The target was a phage tail protein from Oxalobacteraceae, possibly a single domain of it: MTQKYKVKVSNTVLVPVQGTLADSDGQAQPFKIVLVCERLAAKQLRTAFNTLNVVDIPQFLTPLIKGWREQDLVLEQDGTPAEFCSEALEALFNIAGIPQLVFNTYNAESAAKAKN

The starting binder was a 126-residue nanobody (VHH): EVQLLESGGGLVQAGDSLRLSCAASGRTSSLKTMGWFRQAPGKEREFVAAIFLKYELTYYADSVKGRFTISRDNAKNTVYLQMNSLKPEDTAIYYCAASTKVIAIAELTPENFDYWGQGTQVTVSS

Computed backbone of the complex, before any changes:
């Protein structure tokens, strides 16, 4: 069925996530990630938020990812940030807590915000 | 392992609709992504549509968005490609593909799919 109306929203959602992770010495190290994601329809997003098991978050997020503009957690062996690819994204999402932070930020950035 | 069998191809006129089917058999419980690619004569195989099976998230190439719909029959391990408003440039061999991995949108390329069907011809005349 052809859509009767167009909706004034971007099909891209920027997901900026910052925080810290403890290194091998227990010292907090800052990180920054800006993921570029596909926008889901509100019905799909609402269903995922209400039913998604925490262990499934990486599998849910991965197909939404178009790339990243910044990230400094996954590095090449020479210490430079890895370029976006499937293996690098898998490594990123295998860091405890990162998938949950990305999911929460994705939801916040995808939603229309009311002023009250 | 996993075997994929396409059906539903044929010769149609511009503006017509056609539905392709891809039946998966074998160790299908390991599959996480299924999709469709197409290859016109003399061209590289190009992405058409994908479905991520667990949450049935779908993604489409820009050239088919709004005209094609990928869907799944949960009872039959079958994925469909409903092709509406067909154009002569949609003429190609259509291949079903499957992967045991969840694949990022930017990585929906032939090298990331583990299993392939033999293809079904779709020809759209003007």
């Amino acid at each position: 069925m052809t859509q009767k109306y167009k909706v004034k929203v971007s099909n891209t959602v920027l997901v900026p996530v910052q925080g810290t992770l403890a290194d091998s010495d227990g010292q907090a190290q800052p990180f920054k990630i800006v993921l570029v994601c596909e926008r889901l329809a509100a019905k799909q997003l609402r269903t995922a938020f209400n039913t998604l098991n925490v262990v499934d978050i990486p599998q849910f997020l991965t197909p939404l990812i178009k790339g990243w503009r910044e990230q400094d957690l996954v590095l090449e062996q020479d210490g430079t940030p890895a370029e976006f690819c499937s293996e690098a994204l898998e490594a990123l999402f295998n860091i405890a807590g990162i998938p949950q932070l990305v999911f929460n930020t994705y939801n916040a950035e995808s939603a229309a915000k009311a002023k009250n | 392992e996993v075997q994929l069998l396409e059906s539903g191809g044929g010769l149609v006129q511009a503006g017509d609709s056609l539905r392709l089917s891809c039946a998966a058999s074998g160790r299908t419980s390991s599959l996480k992504t299924m999709g469709w690619f197409r290859q016109a004569p003399g061209k590289e195989r190009e992405f058409v549509a994908a479905i991520f099976l667990k949450y049935e998230l779908t993604y489409y190439a820009d050239s088919v968005k709004g005209r094609f719909t990928i869907s799944r029959d949960n009872a039959k391990n079958t994925v469909y490609l409903q092709m509406n408003s067909l154009k002569p440039e949609d003429t190609a061999i259509y291949y079903c593909a499957a992967s045991t991995k969840v694949i990022a949108i930017a990585e929906l390329t032939p090298e990331n799919f583990d299993y392939w069907g033999q293809g079904t011809q779709v020809t759209v005349s003007s």

The site on the target included helical residues D56, Q59, F60, T62, P63, L64, S86 and L89, strand residues E38 and K66, and loop residues N11, L40, L52, I65, F84 and C85. Residues are numbered sequentially along each chain, not by an antibody scheme. Every structure and binding outcome here was computed, and none was measured.

Each variant was built on the working design, the best so far, and compared with it. At first this was the starting nanobody, which could not be placed on the target with confidence.

## Variant 1: K32R

K32R, in the binder's CDR1, left predicted binding essentially unchanged. Arginine kept the positive charge while offering more hydrogen-bond donors, but neither version docked reliably, so there were no contacts to compare. The mutation was dropped.

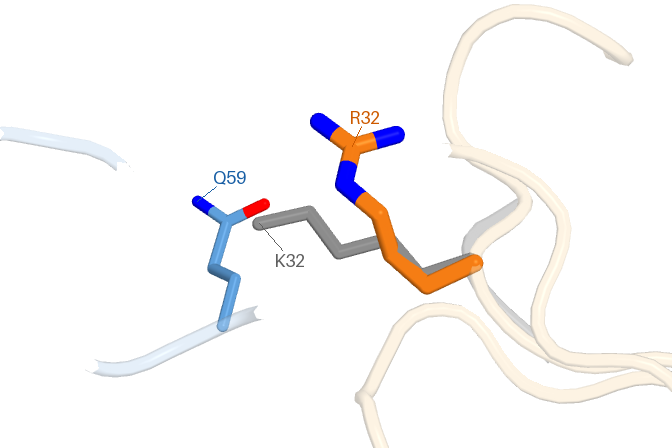
K32R is shown near target Q59, with the old side chain in gray, the new one in orange and target residues in blue. Each close-up shows one of several predicted models, with close polar atoms joined by dashes; some don't hold up in repeat predictions, and the text doesn't count them.

## Variant 2: Y59F

Predicted binding was about the same with Y59F, in CDR2. Removing the hydroxyl while keeping the ring left the binder's placement just as uncertain, and Y59 stayed.

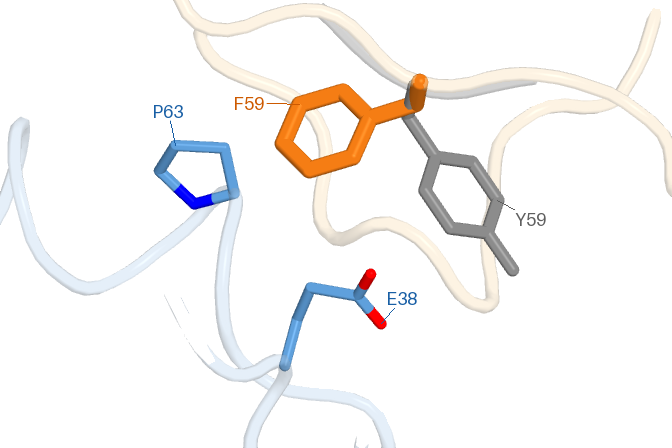
Y59F is shown with target E38 and P63.

## Variant 3: Y55K

Y55K, also in CDR2, was computed to be unfavorable. It exchanged an aromatic ring for a flexible, positively charged chain. With no dependable pose before or after, contacts could not explain the decline. The mutation was discarded.

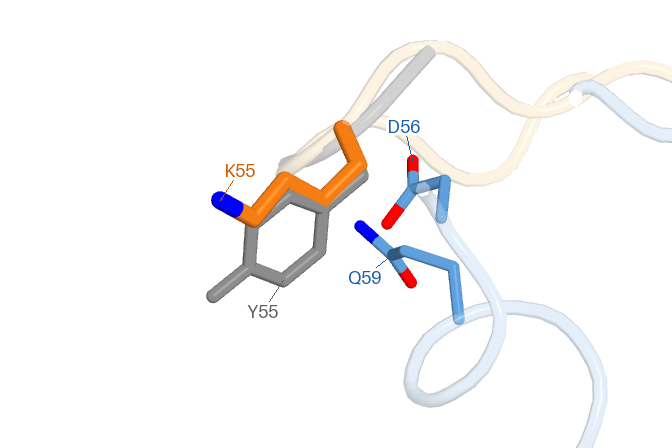
Y55K is shown near target D56 and Q59, with the old binder laid onto the new pose.

## Variant 4: I105R

I105R, in CDR3, made no appreciable difference to predicted binding. The swap from hydrophobic to charged was drastic, but a binder with no settled position could reveal little about what this residue needed. The starting sequence remained the working design.

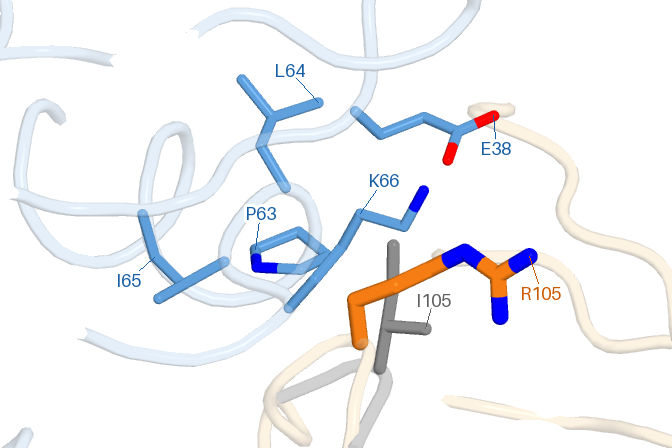
I105R is shown with target E38, P63, L64, I65 and K66.

## Variant 5: Y55F/S99L/D114E

With Y55F/S99L/D114E, predicted binding was stronger. The binder now had a well-defined pose, in which F55 lay against target L52, D56, Q59 and F60. In CDR3, neither L99 nor E114 touched the target consistently.

Phenylalanine plausibly suited the nonpolar L52 and F60 because it had no hydroxyl to bury. However, the mutations arrived together, and the CDR3 changes could have acted through loop shape, so none could be credited alone. All three entered the working design.

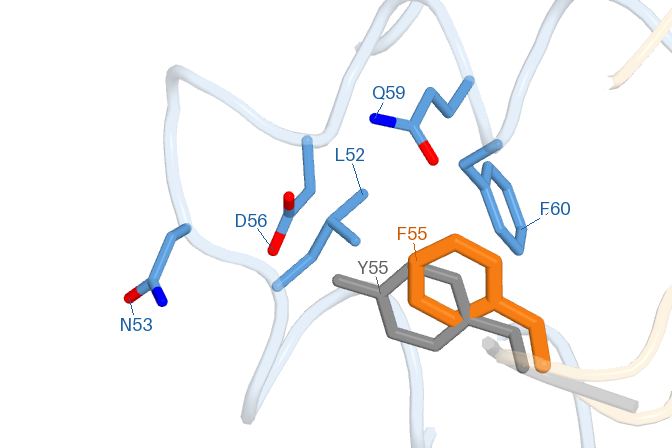
Y55F is shown with target L52, N53, D56, Q59 and F60.

## Variant 6: E56A

E56A, in CDR2, had little effect on predicted binding. Although it neighbored the binder's F55, neither glutamate nor alanine made lasting contact with the target, which probably explained why the charge was dispensable. E56 was retained.

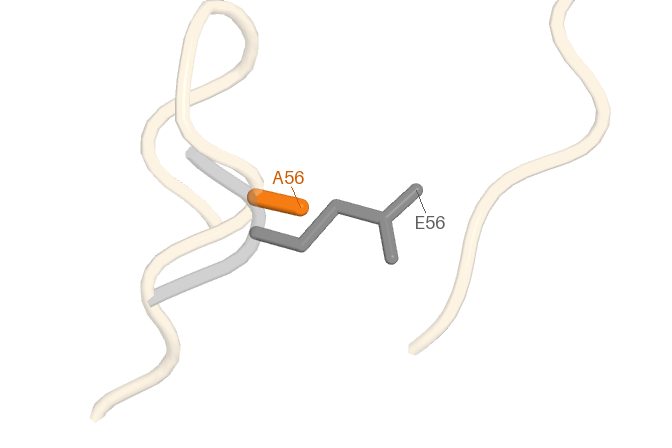
E56A is shown with no target residue close enough to be drawn.

## Variant 7: K32Q

Predicted binding held level with K32Q. Both lysine and the neutral glutamine only grazed target Q59, suggesting that this CDR1 position was peripheral. Elsewhere, binder L57 picked up contact with target L64, without a net benefit. The mutation was not adopted.

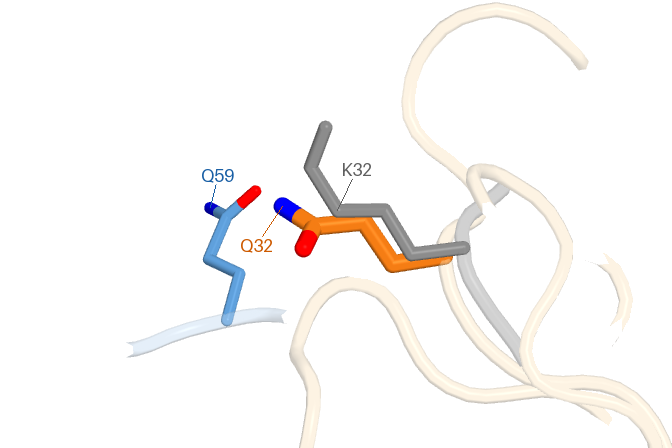
K32Q is shown near target Q59.

## Variant 8: L57R/V102T/I105L

L57R/V102T/I105L gave weaker predicted binding, and the pose became uncertain. In the working design, CDR2's L57 had rested on target L40 and F60. In CDR3, V102 had contacted target T62 and P63, and I105 had contacted P63 and K66.

Arginine brought charge to a nonpolar patch, threonine replaced a methyl with a hydroxyl, and leucine moved a branch point. Any of these could have disturbed the fit, and this variant could not separate them. None was kept.

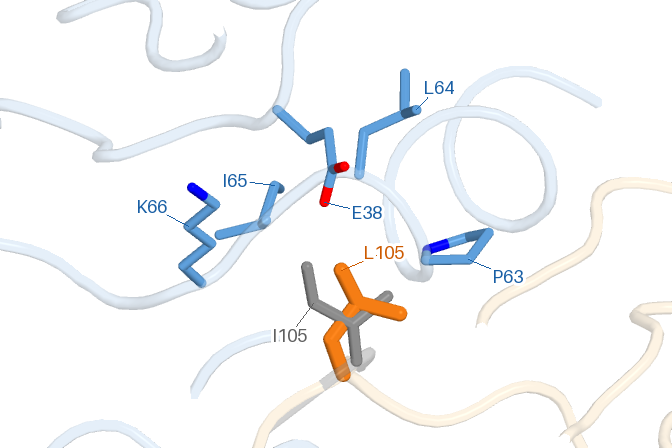
I105L, one of this variant's mutations, is shown with target E38, P63, L64, I65 and K66.

## Variant 9: A104F

A104F, in CDR3, was computed to be strongly unfavorable. Alanine had nestled against target F84 while its backbone hydrogen-bonded to target S86. With phenylalanine, the binder no longer docked reliably. The broad, rigid ring may have been unable to fit where the loop ran so close to the target. The mutation was rejected.

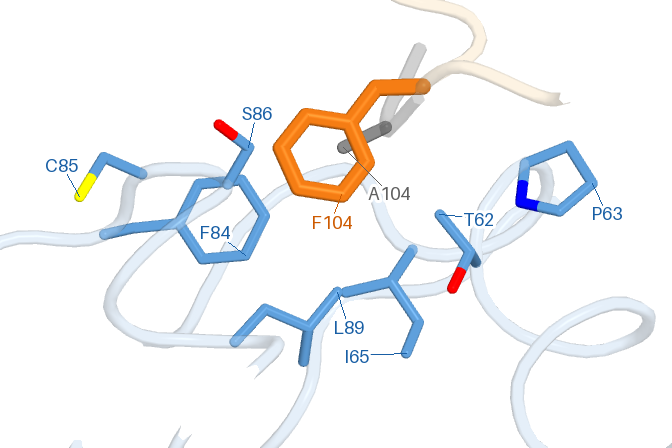
A104F is shown with target T62, P63, I65, F84, C85, S86 and L89.

## Variant 10: A104R

A104R improved predicted binding. Arginine preserved the contact with target F84, reached T62, and hydrogen-bonded to S86 through its side chain, replacing alanine's backbone bond. Size alone was therefore unlikely to explain the phenylalanine result, since a long but flexible chain was accommodated.

The surrounding interface also shifted. The backbone of binder T58 gained a hydrogen bond to target Q44, and binder I105 formed a backbone-to-backbone bond with target P63. Binder Y59, I105 and E107 lost their packing against target E38, K66 and C85, respectively. R104 joined the working design.

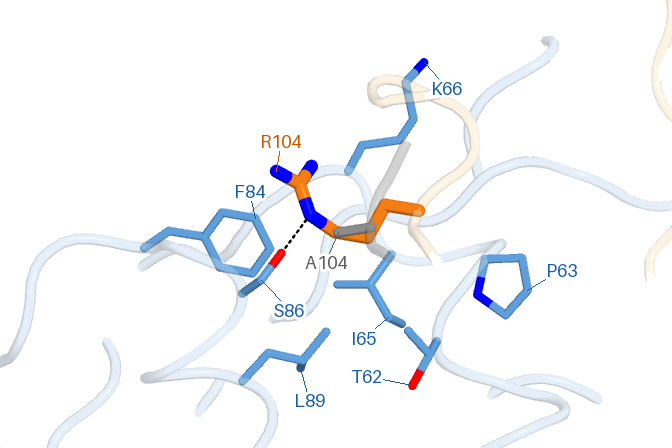
A104R is shown with target T62, P63, I65, K66, F84, S86 and L89.

## Variant 11: L57D

Predicted binding was sharply reduced by L57D. Leucine had been sitting against target L40 and P63, and with aspartate no trustworthy pose remained. A short carboxylate would be costly to strip of water on this nonpolar surface. The result was consistent with L57R having contributed to the decline in variant 8, without proving it. L57 stayed.

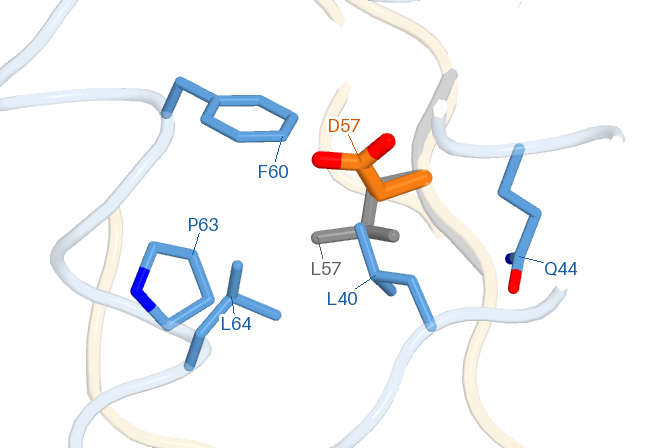
L57D is shown with target L40, Q44, F60, P63 and L64, with the variant laid onto the earlier design's pose.

## Variant 12: R104V

R104V made predicted binding stronger. Valine gave up arginine's contact with target T62, but fitted against F84, C85 and S86, and the backbone hydrogen bond to S86 returned. Binder L57, I103 and E107 gained packing against target L64, S86 and C85, respectively. Meanwhile, binder F55 lost contact with target Q59, and T58 lost its hydrogen bonding to Q44.

Valine seemed to offer more nonpolar surface than alanine while staying compact enough for the backbone to approach closely. It was carried forward.

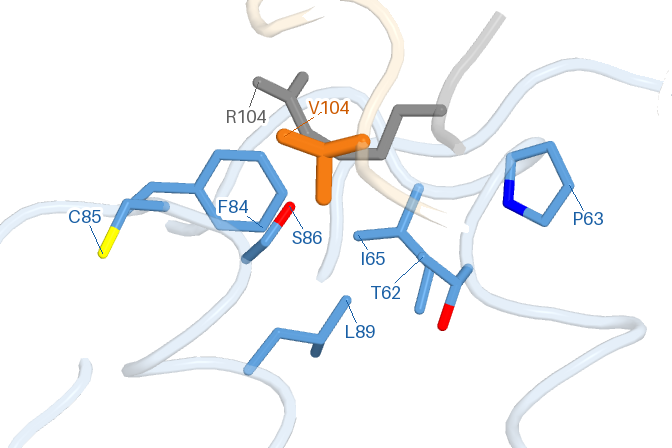
R104V is shown with target T62, P63, I65, F84, C85, S86 and L89.

## Variant 13: A106P

A106P, in CDR3, was computed to be favorable. Alanine had made no persistent target contact, whereas the proline ring lay against target K66 and F84. Proline also restricts backbone rotation and may have steadied the loop in a suitable shape.

Binder F55 and Y59 regained target Q59 and E38, respectively, and I105 added L64. Binder V102 slipped away from target Q59, and I103 from S86. P106 became part of the working design.

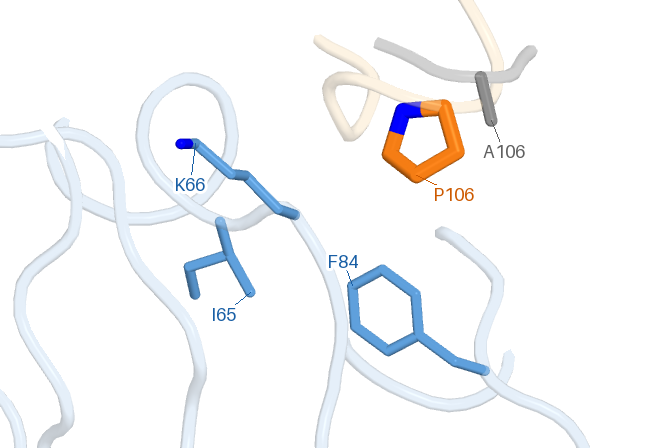
A106P is shown with target I65, K66 and F84.

## Variant 14: F55K

With F55K, predicted binding was much weaker. Phenylalanine had covered target L52, D56, Q59 and F60, and lysine left the binder without a convincing pose. Although lysine could in principle pair with target D56, it had now fared worse than both tyrosine and phenylalanine. This patch apparently needed a broad nonpolar face more than a complementary charge. F55 was kept.

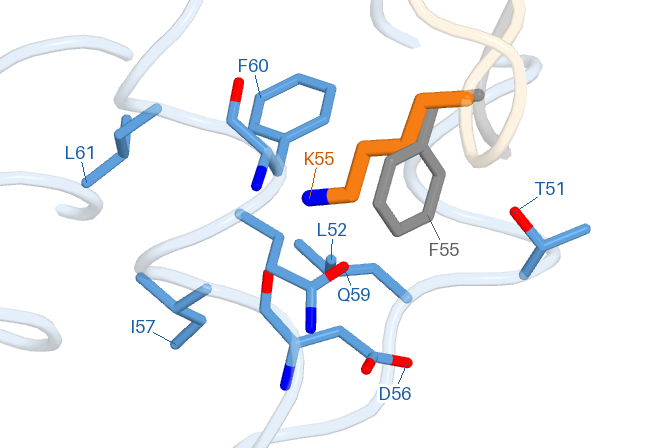
F55K is shown with target L52, D56, Q59 and F60 among its neighbors, with the variant laid onto the earlier design's pose.

## Variant 15: P106K

P106K reduced predicted binding. Lysine still touched target F84 and added a hydrogen bond to its backbone, but proline's contact with K66 was gone. Binder Y59 gained a hydrogen bond to the backbone of target P63, while V102 and I103 recovered Q59 and S86. However, binder F55, L57 and Y59 lost packing against target Q59, F60 and E38, respectively.

The new hydrogen bonds evidently did not compensate. A looser loop, or positive charge near target K66, may have been responsible. P106 remained.

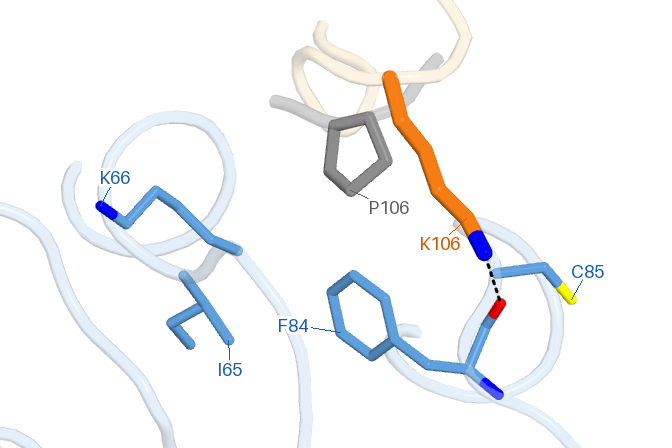
P106K is shown with target I65, K66, F84 and C85.

## The final design and what the target wanted

The best design was variant 13, which differed from the start by Y55F/S99L/A104V/A106P/D114E. It had a confidently modelled interface and far stronger predicted binding.

Its sequence was: EVQLLESGGGLVQAGDSLRLSCAASGRTSSLKTMGWFRQAPGKEREFVAAIFLKFELTYYADSVKGRFTISRDNAKNTVYLQMNSLKPEDTAIYYCAALTKVIVIPELTPENFEYWGQGTQVTVSS

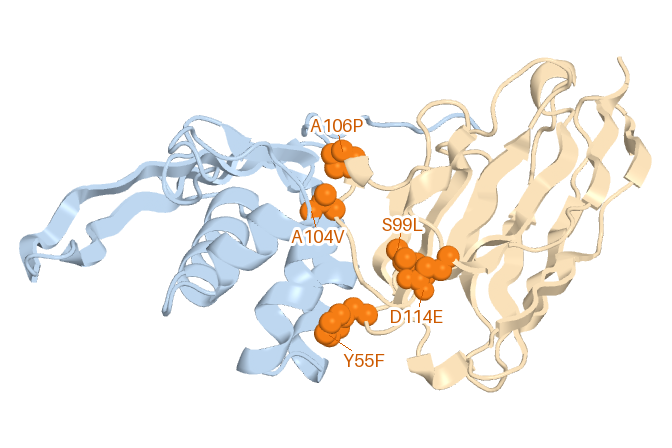
The whole final complex is shown with the target in pale blue, the binder in pale orange and the side chains that differ from the start as orange spheres.

The predictions favored a largely nonpolar interface carried by CDR2 and CDR3. In CDR2, they favored phenylalanine at binder position 55, against target L52, D56, Q59 and F60, and leucine at 57, against L40, F60 and L64. Binder F52 and Y59 added contacts with target P63 and E38, and K54 formed a salt bridge with target D56, although K54 and F52 were never varied.

In CDR3, the predictions favored compact valine at 104, against target F84, C85 and S86, and proline at 106, against K66 and F84. Binder V102 rested on target T62 and P63, while I105 spanned P63 through K66 and made a backbone-to-backbone hydrogen bond with I65. Binder E107 supplied hydrogen bonds to target S86. These last residues were not tested singly in a well-defined pose.

The substitutions tried at binder positions 32 and 56 mattered little. The predictions argued against lysine at 55 or 106, aspartate and possibly arginine at 57, and a bulky aromatic ring at 104.